Nanobody replacements on a helical face of an Hpt domain

The nanobody covered a mostly helical surface of an Hpt domain-containing protein from Hyphomonadaceae. Alanines and a cysteine formed a nonpolar patch there, flanked by charged side chains, most of them acidic, and continuing into a loop.

Target sequence: MGKAKPIEIITPPNVLKAKLGGPLSLNSEDAIQRAEQALENLADEFDNWLDDELCRLEAAWDAGRALNDRENQLTAVYGASHDLKGLATTYGYPLITRYADSLCKLIADEPLRQIAPANLITAHIHACRTAMRDEIKSIDHPIGVALATELEAHVSKIRATQDA

Starting nanobody: QVQLQESGGGLVQPGGSLRLSCAASGLTSNFYIMSWYRQAPGKERELVATTISGDSNTQYADSVKGRFTISRDNAKNTVSLQMNSLKPEDTAVYYCNLELYTRDGKEEYWGQGTQVTVSS

All structures and binding outcomes here were computed, not measured.

At the start, binder Phe31 in CDR1, the first binding loop, lay against target Asp52, Cys55 and Arg56, while binder Ile33 covered target Ala59, Asp62 and Ala63. The binder's Leu47 in the framework and Ile52 and Gln59 in CDR2 met the target loop, and its Tyr101 and Arg103 in CDR3 met the helix. Each variant was made from, and compared with, the best design so far, called the reference.

1. Binder Tyr101 to Trp, Arg103 to Phe and Lys106 to Pro greatly reduced predicted binding. Tyr101 had rested on target Cys55, Glu58, Ala59 and Asp62, hydrogen bonding to the last, and Arg103 had hydrogen bonded to target Asn48 and the Asp47 backbone. The variant could not be placed reliably. Losing a hydroxyl and two positive charges beside an acidic surface may have been responsible, as may a proline constraining CDR3.

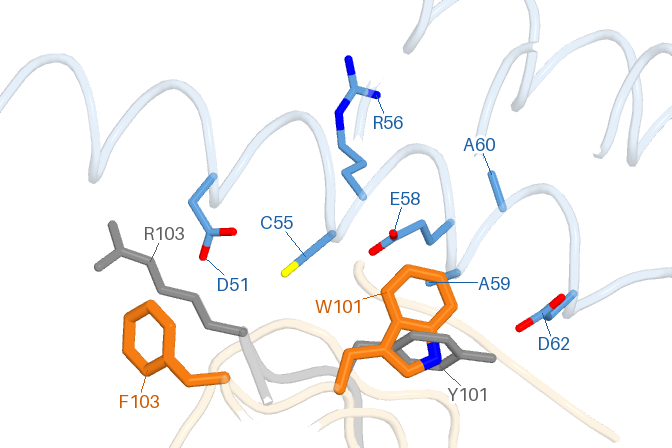
Binder Tyr101 to Trp and Arg103 to Phe on the reference pose, with old side chains gray, new ones orange and target residues, including Asp51, Cys55 and Asp62, blue. These views use one predicted model apiece and draw its polar contacts as dashes; the discussion ignores those that don't recur across predictions.

2. With binder Asn30 to Arg, Gln59 to Arg and Thr102 to Ser, predicted binding improved, and this variant became the reference. Asn30 had lacked a stable partner, whereas Arg30 formed a salt bridge with target Asp52. Gln59 had leaned on target Leu67 and Asp69; Arg59 instead hydrogen bonded to the backbone of target Ala60 and Ala63 and lay against Gln73. Position 102 only grazed target Cys55 either way, so the long, hydrogen-donating arginines were the likelier contributors, though neither was tested alone.

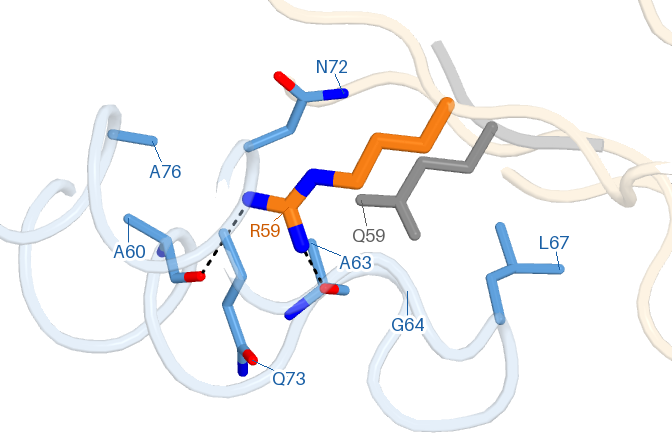
Binder Gln59 to Arg, with target Ala60, Ala63, Leu67 and Gln73.

3. Binder Glu99 to Gln and Ser102 to His, both in CDR3, made predicted binding stronger and were carried forward. Position 99 had no lasting contact before or after, and His102 merely brushed target Asp51, Cys55 and Arg129. Elsewhere, binder Thr50 settled against target Ala63. These contacts explained little, though removing a negative charge may have eased the approach to an acidic surface.

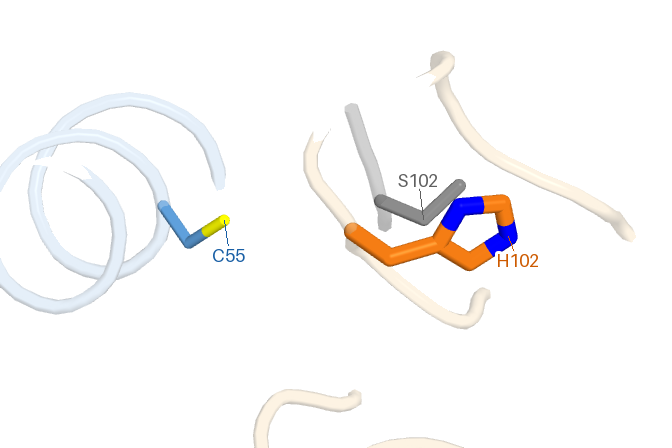
Binder Ser102 to His beside target Cys55.

4. Predicted binding was weaker after binder Phe31 to Tyr, Ile52 to Ala and Tyr101 to Arg. The short Ala52 lost isoleucine's contacts with target Ala59 and Ala63, and Tyr31 shifted from target Asp52 toward Ala59. Arg101 formed a salt bridge with target Asp62 but no longer covered Glu58, while binder Lys65 paired with target Asp69. The new charge pairs apparently did not make up for the lost packing.

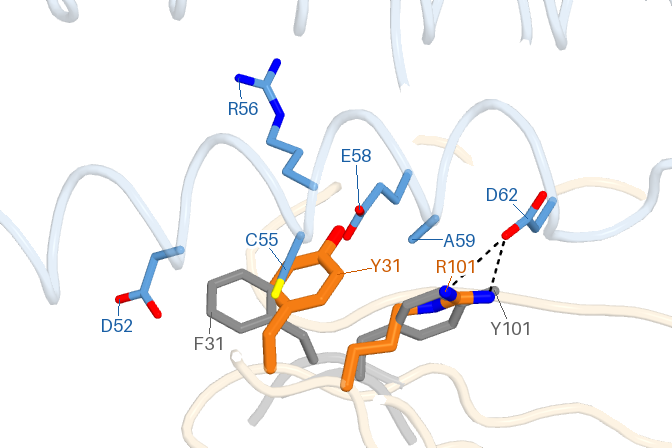
Binder Tyr101 to Arg and Phe31 to Tyr, with target Asp52, Cys55, Glu58 and Asp62.

5. Binder Phe31 to Tyr, Ile33 to Val and Arg59 to His left predicted binding essentially unchanged, and the reference was kept. Tyr31 retained phenylalanine's partners, while the smaller Val33 lost target Asp62. His59 exchanged arginine's backbone hydrogen bonds for a bond to target Asp69. New hydrogen bonds joined the binder's Thr58 backbone to target Asn72 and the binder's own Asp62 to target Asn68, but binder Leu47 left target Gly64. Gains and losses may have cancelled.

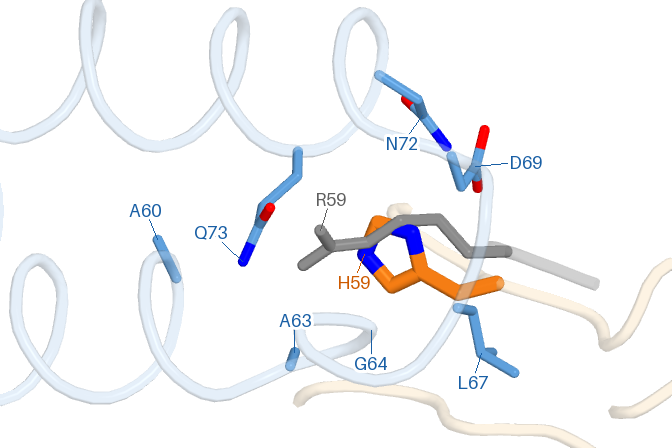
Binder Arg59 to His, with target Ala63, Asp69, Asn72 and Gln73.

6. The variant with binder Ile33 to Phe and Arg59 to Phe was far less likely to bind, by the model. No dependable complex emerged. Ile33 had fitted against target Ala59, Asp62 and Ala63, where a ring may have been too bulky, and a phenylalanine side chain at binder position 59 could not donate hydrogen bonds to the target backbone.

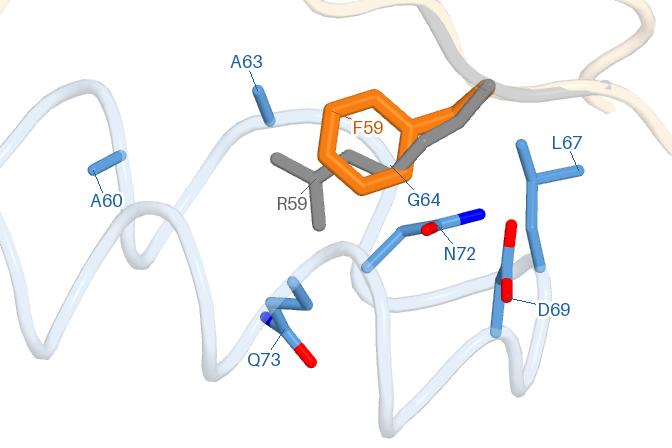
Binder Arg59 to Phe on the reference pose, with target Ala60, Ala63 and Gln73.

7. Together, binder Arg30 to Asn, Ile33 to Val and His102 to Thr reduced predicted binding. Asn30 gave up the salt bridge to target Asp52, and binder Phe31 also moved off that residue, toward target Ala59. Val33 again fell short of target Asp62, and Thr102 only skimmed target Arg129. Since valine had been tolerated in variant 5, the missing salt bridge was a plausible cause, though it was not isolated.

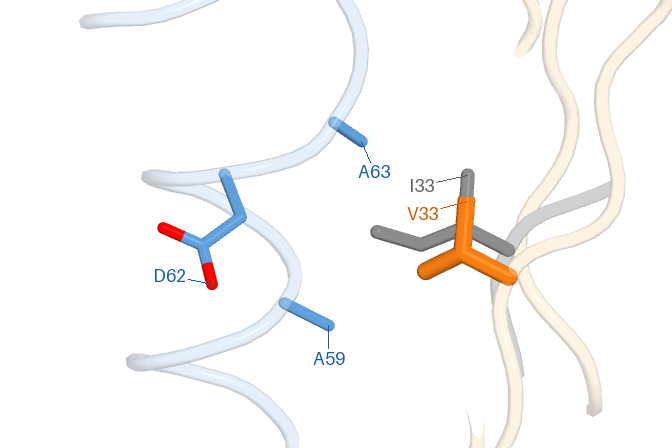
Binder Ile33 to Val, with target Ala59, Asp62 and Ala63.

8. Binder Phe31 to Tyr with Tyr101 to Lys gave weaker predicted binding. Position 31 kept its contacts. Lys101 formed a salt bridge with target Asp62 but left Glu58 and Ala59 uncovered, and binder Lys106 lost its own bridge to that aspartate. One charge pair thus seemed only to displace another, at the cost of the ring's broad contact.

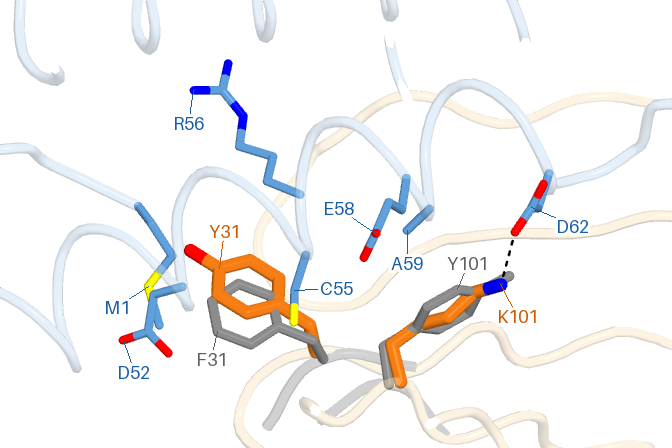
Binder Tyr101 to Lys and Phe31 to Tyr, with target Cys55, Glu58, Ala59 and Asp62.

9. Predicted binding fell steeply with binder Arg30 to Asn and Tyr101 to Ile. The model found no trustworthy arrangement, so the new contacts were unknown. The replacements removed the charge that had paired with target Asp52 and the hydroxyl that had bonded to target Asp62, perhaps loosening CDR1 and CDR3 at once.

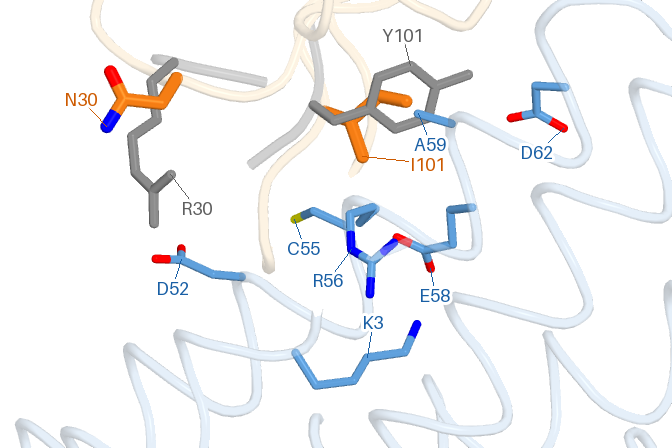
Binder Tyr101 to Ile and Arg30 to Asn, with target Asp52, Cys55 and Asp62.

10. Binder Arg59 to Gln and His102 to Thr, both returns to starting residues, reduced predicted binding. Gln59 made only glancing contacts around the target loop, without arginine's bonds to the backbone of target Ala60 and Ala63. Thr102 lost histidine's faint contacts, and binder Leu47 parted from target Gly64. The larger change in contacts was at binder position 59, suggesting that its hydrogen bonds mattered.

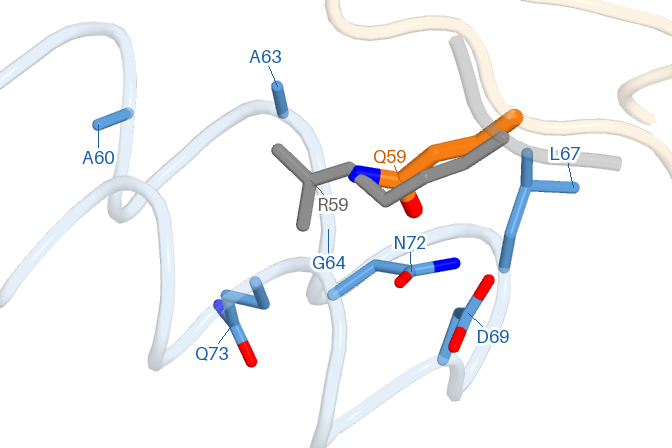
Binder Arg59 to Gln, with target Ala60, Ala63, Gly64 and Gln73.

11. On its own, binder Tyr101 to Ile weakened predicted binding. Isoleucine still covered target Cys55, Glu58 and Ala59 but neither touched nor hydrogen bonded to Asp62. Binder Arg103 also came close to the like-charged target Arg129. Alongside variants 4 and 8, this suggested that tyrosine suited the site by doing two jobs: its ring spread over the helix while its hydroxyl reached the aspartate.

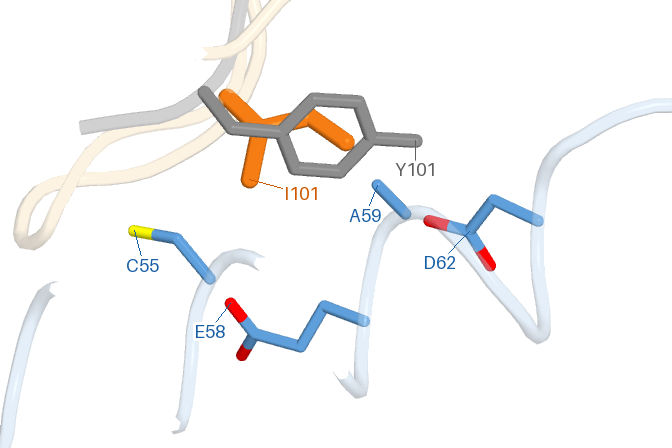
Binder Tyr101 to Ile, with target Cys55, Glu58, Ala59 and Asp62.

12. Binder Ile52 to Lys, Tyr101 to Met and His102 to Val made the nanobody much less likely to bind, by the model. Its position on the target was unresolved. Lysine would have brought a charge to where isoleucine had met target Ala59 and Ala63, and methionine lacked a hydroxyl for target Asp62. Either could have contributed, and valine's share was unknown.

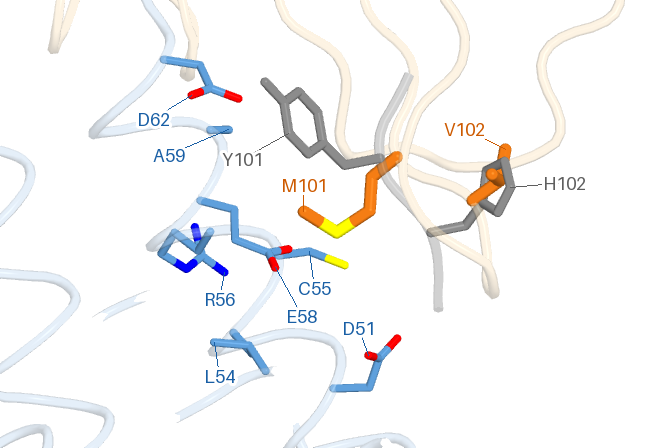
Binder Tyr101 to Met and His102 to Val on the reference pose, with target Asp51, Cys55 and Asp62.

13. After binder Phe31 to Asn and Arg103 to Leu, predicted binding was much weaker. With no credible complex to inspect, only the old contacts offered clues. Small, polar asparagine was probably a poor substitute for the ring against target Asp52, Cys55 and Arg56, while leucine removed a positive charge beside target Asp51.

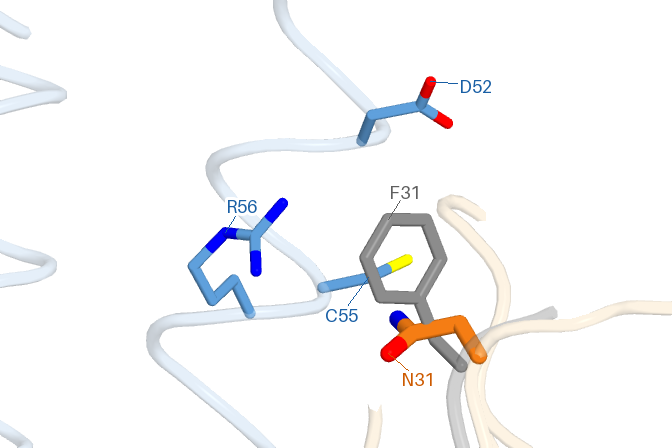
Binder Phe31 to Asn on the reference pose, with target Asp52, Cys55 and Arg56.

14. The single replacement of binder Thr50 to Lys, in CDR2, sharply reduced predicted binding. Threonine had sat against target Ala63, and the variant could not be positioned with confidence. A long, charged side chain probably had too little room, or too little access to water, against this nonpolar spot. Positive charge was evidently not welcome everywhere on this acidic face.

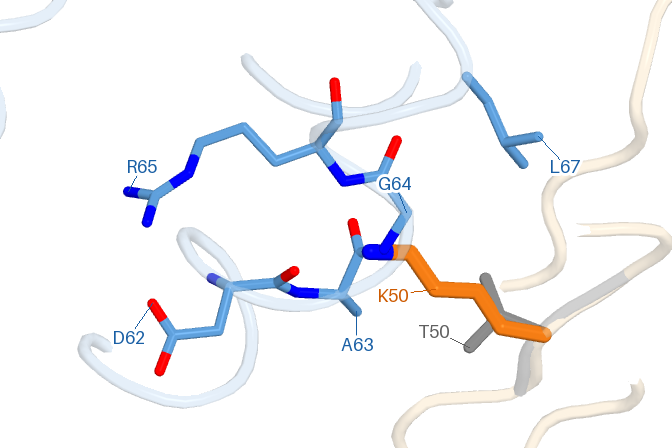
Binder Thr50 to Lys on the reference pose, with target Asp62, Ala63 and Gly64.

15. The single replacement of binder Phe31 to Ile greatly improved predicted binding and gave the new reference. Isoleucine touched the same target residues as the ring had, Asp52, Cys55 and Arg56, while binder Arg103 gained a hydrogen bond to the backbone of target Met132. The compact, branched side chain may have let the nanobody seat better, although the contacts did not fully explain so large a gain.

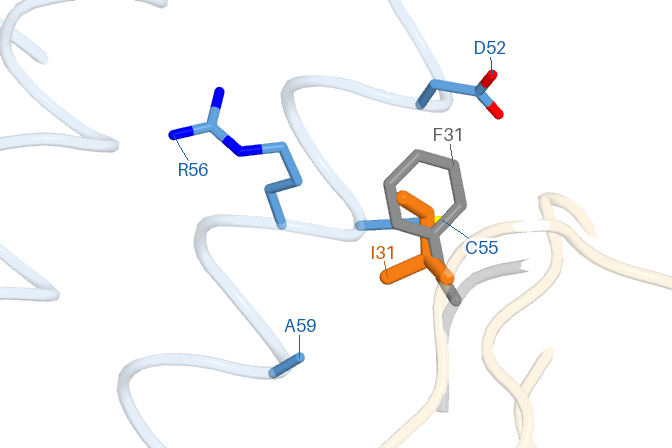
Binder Phe31 to Ile, with target Asp52, Cys55, Arg56 and Ala59.

Variant 15 was the best design overall, with a confidently modelled interface and far stronger predicted binding than the start. It carried Asn30 to Arg, Phe31 to Ile, Gln59 to Arg, Glu99 to Gln and Thr102 to His.

Final nanobody: QVQLQESGGGLVQPGGSLRLSCAASGLTSRIYIMSWYRQAPGKERELVATTISGDSNTRYADSVKGRFTISRDNAKNTVSLQMNSLKPEDTAVYYCNLQLYHRDGKEEYWGQGTQVTVSS

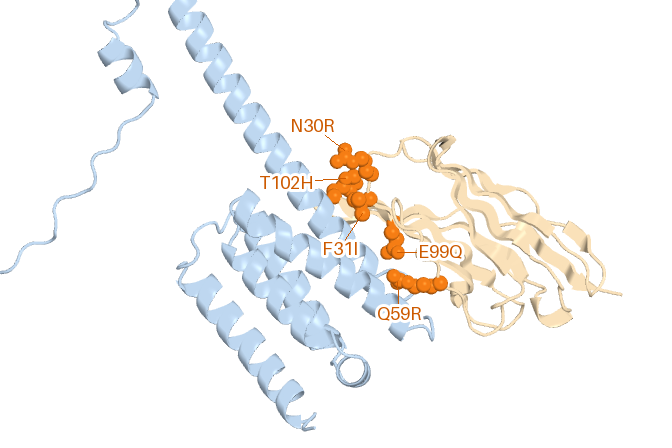
The final complex, with the target pale blue, the binder pale orange and side chains that differ from the start as orange spheres.

On this target, the predictions favored compact nonpolar side chains over the central patch: binder Ile31 against target Cys55 and its neighbors, and binder Ile33 and Ile52 over target Ala59 and Ala63. At binder position 101 they favored tyrosine, which combined broad packing with a hydrogen bond to target Asp62; every variant that replaced it fared worse.

Around that center, they favored charges and hydrogen bond donors with definite partners. In the final model, binder Arg30 paired with target Asp52, binder Lys106 with target Asp62, and binder Arg103 engaged target Asp51 and Met132. Binder Asn57 and Arg59 bonded to the backbone of target Asn72 and Ala63, respectively, and histidine was tolerated at binder position 59 in one combination. The predictions argued against lysine at binder position 50. Less certainly, because the replacements came in groups, they also disfavored phenylalanine at binder positions 33 and 59, asparagine at 30 or 31, alanine or lysine at 52, and nonpolar residues at 103.